# Greasy pockets and bare backbone: designing against a benzoate-pathway regulator

The target is the anaerobic benzoate catabolism transcriptional regulator from *Terricaulis silvestris*, or possibly one domain of it. The site poses a mixed chemical problem. Much of it is hydrophobic, built from leucine, phenylalanine, valine and alanine side chains, and that favors a greasy partner. Yet an acidic side chain and stretches of polar backbone lie right beside the grease, and a purely oily binder would leave them unsatisfied.

Everything below, structures and outcomes alike, was computed; nothing was measured in a laboratory.

Target sequence: MGLKTMKRDERRATATDAAIGKRIRARRLAIAMTQERLAELLGLTFQQVQKYEKGVNRVAASRLFDIAAALNAPLDYFFEGVTSPVTRRAKRGKEAA

Starting binder, a 92-residue minibinder: SEEVKKAEETFYKKFSGIVETILKNDNLTEEQFKAQYELLVNVGKIYLEVAKKAPDVSEEEYKKILKSVLIYIVFLKLLIEEKKEEIKLLNN

The starting binder used two helices. On helix 1, Phe15, Val19 and Leu23 lay against the target's Phe65, with Phe15 also reaching Leu75. On helix 3, Phe75 sat among the target's Ala61, Leu64, Phe65 and Leu75, while Ser68, Tyr72 and Glu82 added hydrogen bonds. Every substitution below is in the binder, and each round began from the current lead, at first the starting design.

## Helix 3 against the target's loops and helix start

Round 1 tried Glu82Lys. Near the end of helix 3, Glu82 rested on the target's Ala60 and Ala61, and its side chain hydrogen-bonded to the backbone of Ala61 and Ser62. The predicted outcome of Glu82Lys was a large loss of binding to the target, so the lead stayed as it was. No reliable pose emerged for the variant. Reversing the charge probably cost the backbone hydrogen bonds.

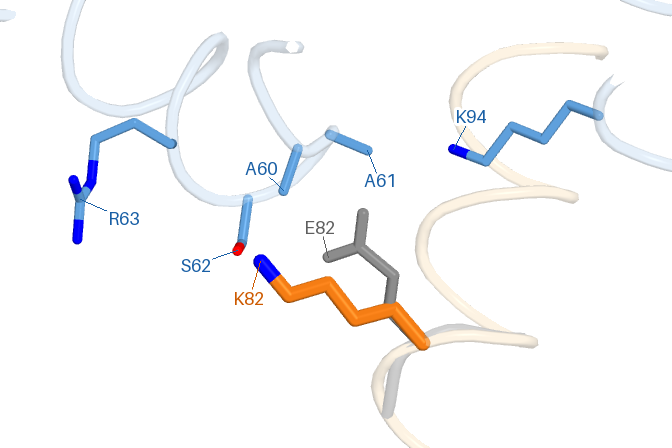
Close-up of Glu82Lys laid onto the earlier pose, with the old side chain gray, the new one orange, and target residues including Ala60, Ala61 and Ser62 blue. Only one of the repeated predictions is pictured each time, with dashes for its possible hydrogen bonds; the text goes by what most predictions agree on, which may be fewer bonds.

Round 2 tried Phe75Ile, in the middle of the helix 3 face, where the phenylalanine touched the target's Ala61, Leu64, Phe65 and Leu75. For Phe75Ile, the model expected binding to fall, and the lead was kept. The new contacts could not be read with confidence. Isoleucine is still greasy but has no aromatic ring, which may be what this cluster missed.

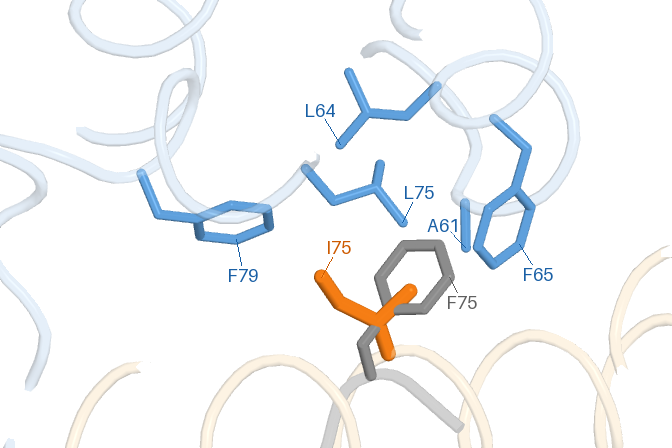
Close-up of Phe75Ile beside the target's Ala61, Leu64, Phe65, Leu75 and Phe79.

Round 3 tried Tyr72Glu. Tyr72 lay against the target's Leu75 and Asp76, and its side chain hydrogen-bonded to the backbone of both. The modelled consequence for complex formation was a loss, and the substitution was dropped. The variant had no dependable placement. A negative charge near the target's Asp76 was likely repelled.

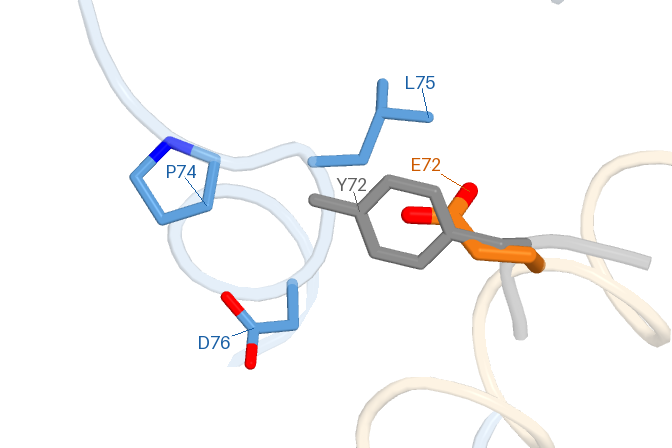
Close-up of Tyr72Glu beside the target's Pro74, Leu75 and Asp76.

## Helix 1 against Phe65

Round 4 tried Phe15Tyr, on helix 1, where the phenylalanine packed against the target's Phe65 and Leu75. Phe15Tyr was predicted to destabilize the complex with the target, and the lead did not change. The model did not settle on a trustworthy pose. The ring was retained, so the added hydroxyl, a polar group facing a greasy contact, is the likeliest problem.

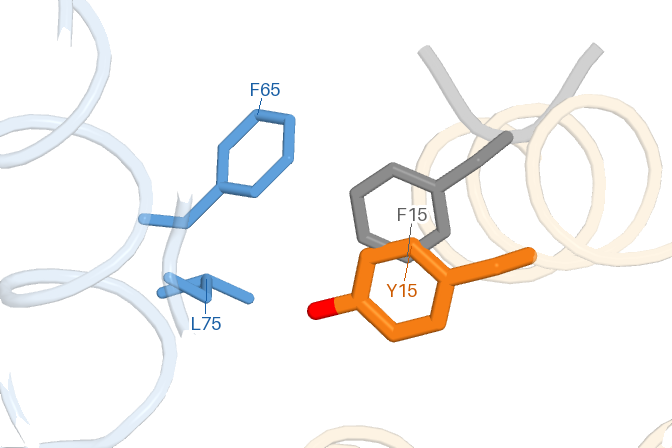
Close-up of Phe15Tyr beside the target's Phe65 and Leu75.

Round 5 tried Val19Trp, one helical turn further along, where the valine touched the target's Phe65. Val19Trp was computed to weaken binding, and the lead was retained. Its contacts remained uncertain. Tryptophan is much larger than valine, and there was perhaps no room for it.

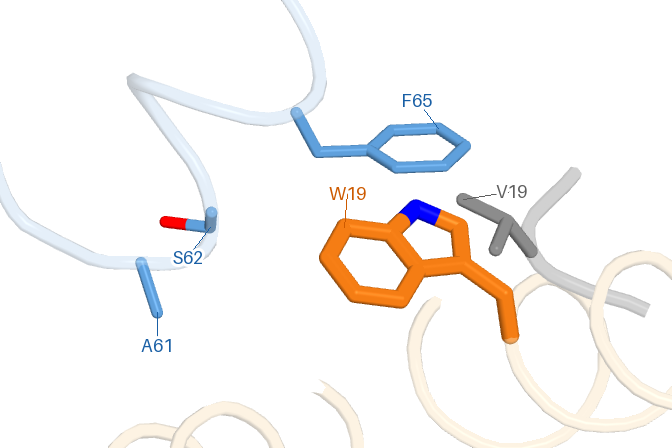
Close-up of Val19Trp beside the target's Ala61, Ser62 and Phe65.

## Back on helix 3: tyrosine, glutamate and their neighbors

Round 6 tried Tyr72Ile, at the position that contacted the target's Leu75 and Asp76 and hydrogen-bonded to their backbone. The predicted outcome of Tyr72Ile was a loss of binding to the target, and the lead stood. No clear pose was available. Isoleucine has neither the ring nor the hydroxyl, so the hydrogen bonds could not have been kept.

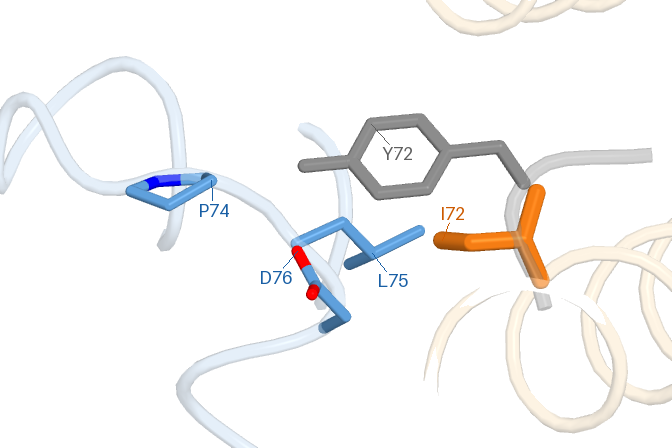
Close-up of Tyr72Ile beside the target's Pro74, Leu75 and Asp76.

Round 7 tried Glu82Gln, replacing the glutamate that bonded to the backbone of the target's Ala61 and Ser62. For Glu82Gln, the model expected binding to fall, though not by the large margin seen with lysine. The lead was kept. The pose was again unreliable. Glutamine is close to glutamate in size and still polar, so the missing negative charge is the natural suspect.

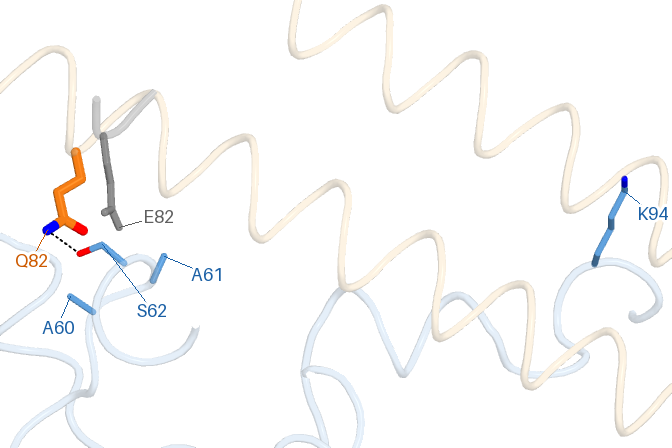
Close-up of Glu82Gln beside the target's Ala60, Ala61, Ser62 and Lys94.

Round 8 tried Glu82Leu, giving up the same contacts with the target's Ala60, Ala61 and Ser62. The modelled consequence for complex formation was a large loss, and the substitution went no further. No firm placement was found. Leucine can touch the alanines, but its side chain cannot hydrogen-bond to the backbone.

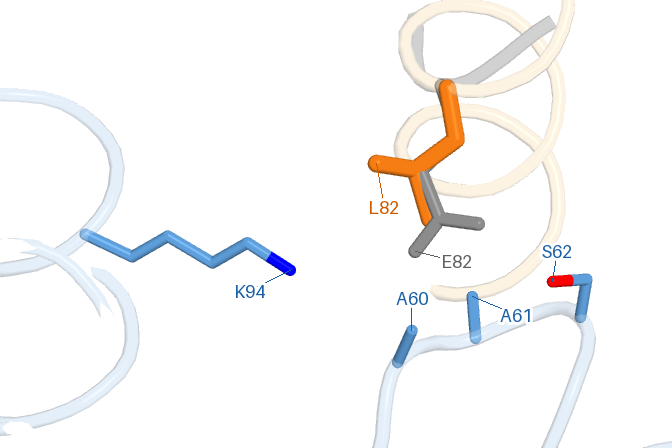
Close-up of Glu82Leu laid onto the earlier pose, beside the target's Ala60, Ala61, Ser62 and Lys94.

Round 9 tried Leu79Asp. One turn before Glu82, Leu79 packed against the target's Ala61 and Ser62. Leu79Asp was predicted to destabilize the complex with the target, and the lead was unchanged. The variant's contacts could not be assigned. A small charged side chain probably made a poor substitute for leucine's greasy contact with Ala61.

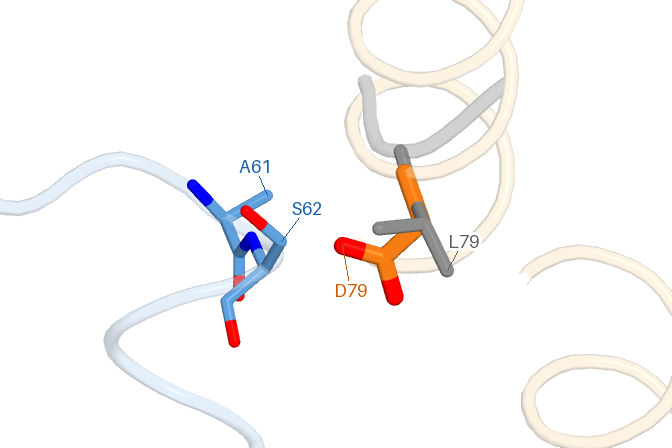
Close-up of Leu79Asp laid onto the earlier pose, beside the target's Ala61 and Ser62.

Round 10 tried Tyr72Phe, which removed only the hydroxyl from the residue bonded to the backbone of the target's Leu75 and Asp76. Tyr72Phe was computed to weaken binding, and the tyrosine stayed. The pose was not dependable. Because the ring was still there, the loss most likely reflects the missing hydrogen bonds.

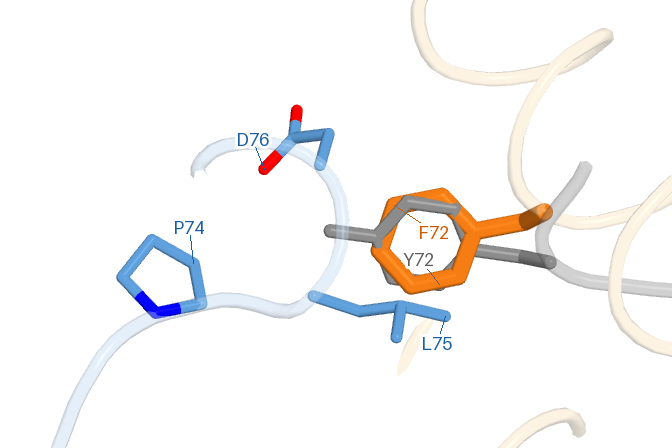
Close-up of Tyr72Phe beside the target's Pro74, Leu75 and Asp76.

Round 11 tried Glu82Ile, once more replacing the side chain bonded to the backbone of the target's Ala61 and Ser62. The predicted outcome of Glu82Ile was a large loss of binding to the target, and the lead was kept. No usable pose resulted. Like leucine, isoleucine offers grease where a polar partner seems to be needed.

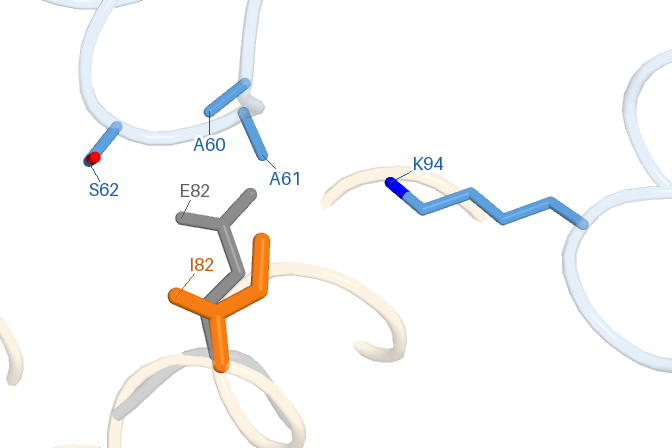
Close-up of Glu82Ile laid onto the earlier pose, beside the target's Ala60, Ala61, Ser62 and Lys94.

Round 12 tried Phe75Lys, in the cluster formed with the target's Ala61, Leu64, Phe65 and Leu75. For Phe75Lys, the model expected binding to fall sharply, and the phenylalanine was retained. The new side chain's position was unclear. A charged group placed among hydrophobic side chains would pay a heavy price for losing water.

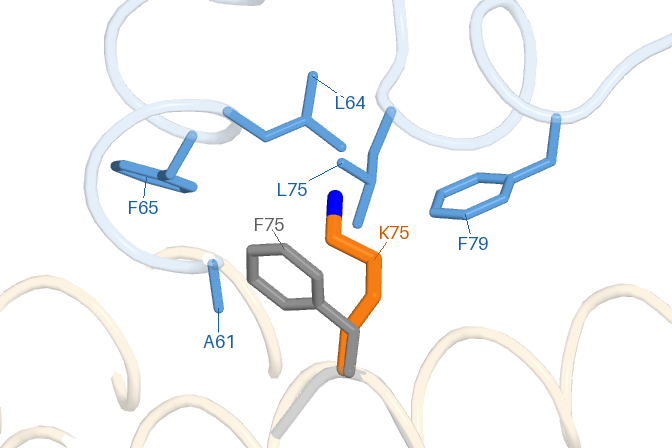
Close-up of Phe75Lys laid onto the earlier pose, beside the target's Ala61, Leu64, Phe65, Leu75 and Phe79.

Round 13 tried Glu82Tyr, against the same contacts with the target's Ala60, Ala61 and Ser62. The modelled consequence for complex formation was a loss, and the lead did not move. Its pose was too uncertain to interpret. Tyrosine can hydrogen-bond, but it is bulkier than glutamate and uncharged.

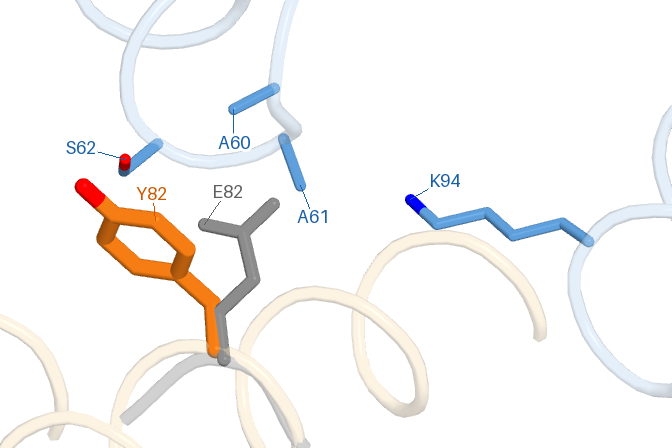
Close-up of Glu82Tyr laid onto the earlier pose, beside the target's Ala60, Ala61, Ser62 and Lys94.

## Around the rim, and the center revisited

Round 14 tried Leu78Val, on helix 3, where the leucine only grazed the target's Ala61. Leu78Val was predicted to stabilize the complex with the target, and it was carried forward as the new lead. Valine made the same marginal contact. The binder shifted in the modelled pose, and its Leu23 moved off the target's Phe65. The contacts do not explain the gain.

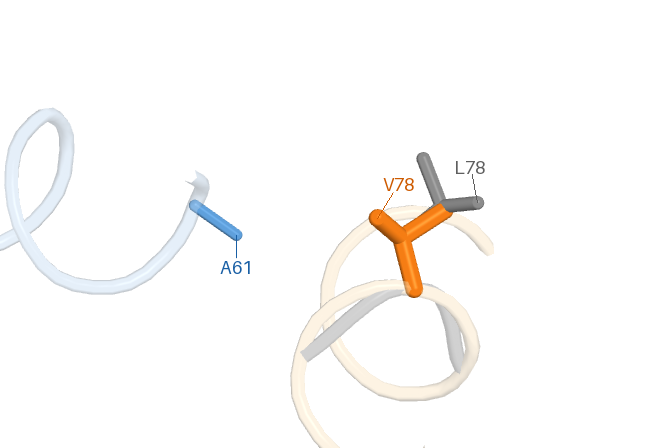
Close-up of Leu78Val, with the old binder laid onto the new pose, beside the target's Ala61.

Round 15 tried Phe75Leu in the new lead, where Phe75 touched the target's Phe79 as well as Ala61, Leu64, Phe65 and Leu75. Phe75Leu was computed to weaken binding by a large margin, and the lead was kept. No confident contacts could be drawn. As with isoleucine, the aromatic ring was gone, which again may be the cause.

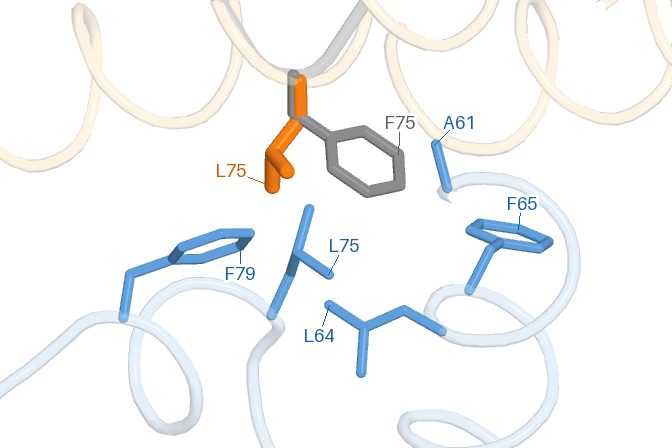
Close-up of Phe75Leu laid onto the earlier pose, beside the target's Ala61, Leu64, Phe65, Leu75 and Phe79.

Round 16 tried Ser16Lys and Glu81Ile together. On helix 1, Ser16 brushed the target's Phe65; on helix 3, Glu81 had no steady contact with the target. The predicted outcome of the pair was a gain in binding to the target, and both were carried forward. Neither new side chain did more at the interface than the old one. Elsewhere, the binder's Leu23 regained the target's Phe65, and Tyr72 gained a hydrogen bond to Asp76. Those contacts may have helped, but the share owed to each substitution is unknown.

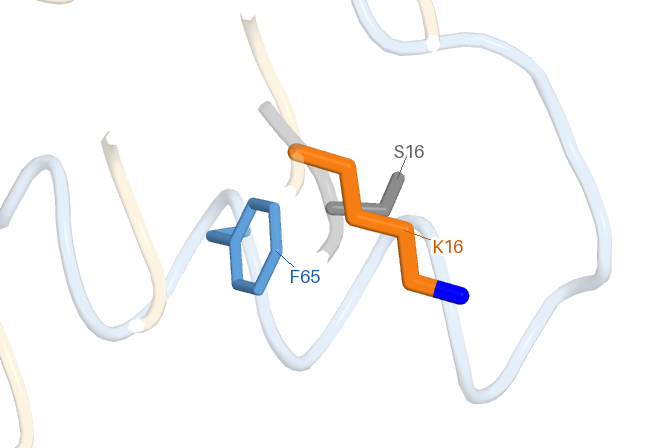
Close-up of Ser16Lys, from the round that paired it with Glu81Ile, beside the target's Phe65.

Round 17 tried Tyr12Val, on helix 1, at a position with no steady contact with the target. For Tyr12Val, the model expected binding to rise, and the substitution joined the lead. Valine made no steady contact either. The two contacts gained in the previous round, Leu23 to Phe65 and Tyr72 to Asp76, disappeared again, so the interface does not account for the improvement.

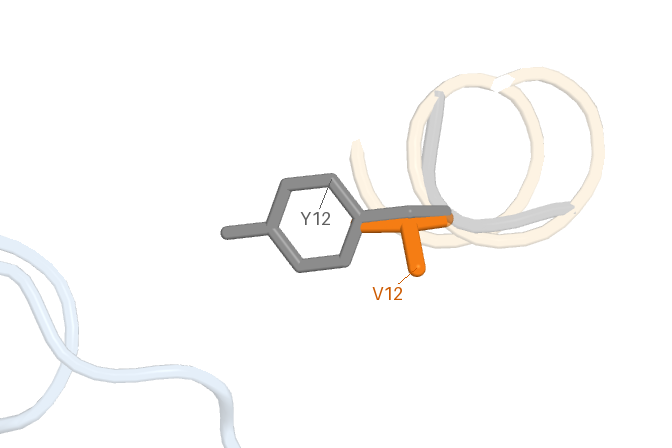
Close-up of Tyr12Val, with the old binder laid onto the new pose and no target residue close enough to be drawn.

Round 18 tried Glu82Leu again, now in the improved lead, where Glu82 touched the target's Ala60 and Ala61 and hydrogen-bonded to the backbone of Ala61. The modelled consequence for complex formation was a large loss, as before, and the glutamate stayed. The variant had no reliable pose. The need for a polar, charged side chain here appears to have outlasted the changes elsewhere.

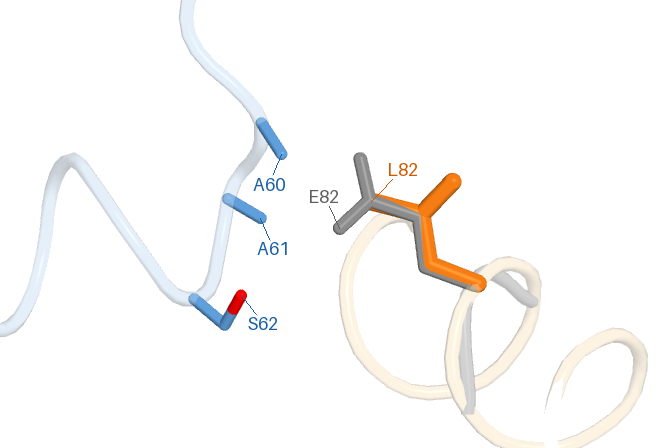
Close-up of Glu82Leu in the later lead, laid onto the earlier pose, beside the target's Ala60, Ala61 and Ser62.

Round 19 tried Lys67Leu, near the start of helix 3, where the lysine packed against the target's Thr87. Lys67Leu was predicted to destabilize the complex with the target, and the lead was retained. This time the contacts could be read: the pose shifted, and the leucine lay against the target's Ala90, Lys91 and Lys94. Leucine may be a poor partner for two charged lysines.

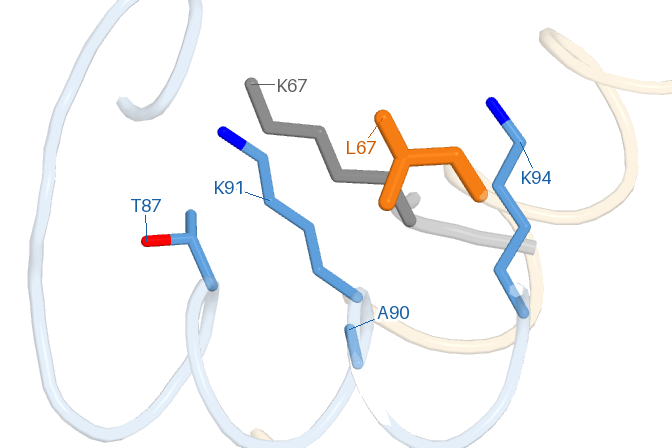
Close-up of Lys67Leu beside the target's Thr87, Ala90, Lys91 and Lys94.

## The design that came out ahead

The overall best was the lead from round 17, which carried Tyr12Val, Ser16Lys, Leu78Val and Glu81Ile. It was predicted to bind far better than the starting design, with a confidently modelled interface.

Final binder: SEEVKKAEETFVKKFKGIVETILKNDNLTEEQFKAQYELLVNVGKIYLEVAKKAPDVSEEEYKKILKSVLIYIVFLKVLIIEKKEEIKLLNN

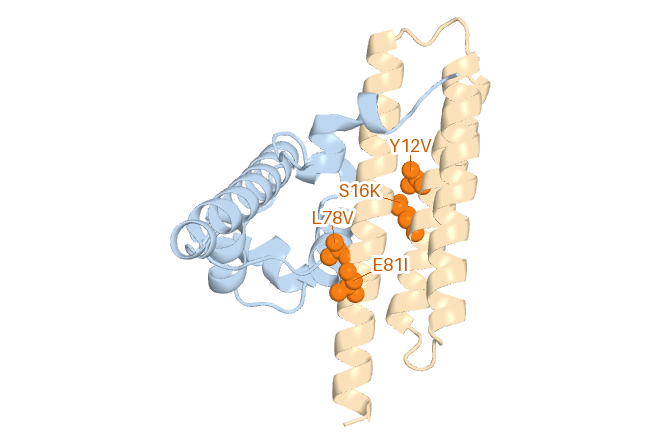
The whole final complex, with the target pale blue, the binder pale orange, and the side chains that differ from the start shown as orange spheres.

## What this target wants from a binder

The predictions favor an aromatic, purely hydrophobic residue at the center of helix 3. Phe75 met the target's Ala61, Leu64, Phe65, Leu75 and Phe79, and isoleucine, leucine and lysine all fared worse there. On helix 1, they favor phenylalanine over tyrosine at position 15 and a compact valine over tryptophan at position 19, both facing the target's Phe65.

Beside that grease, the predictions favor side chains that can satisfy the target's backbone. Tyr72 seems to need its hydroxyl as well as its ring, since phenylalanine fell short. Glu82 looks the most demanding: lysine, leucine and isoleucine brought large predicted losses, while glutamine and tyrosine brought plain ones. Negative charge therefore seems to matter at the target's Ala61, and grease or positive charge is best avoided. Leu79 was favored over aspartate, and Lys67 over leucine, though each rests on a single comparison.

The predicted gains came from positions with little or no direct contact: 78, 12, and the pair 16 and 81, whose effects were never separated. The contacts do not show why they helped. For this target, the predictions favor leaving the central contacts alone and exploring the residues around them.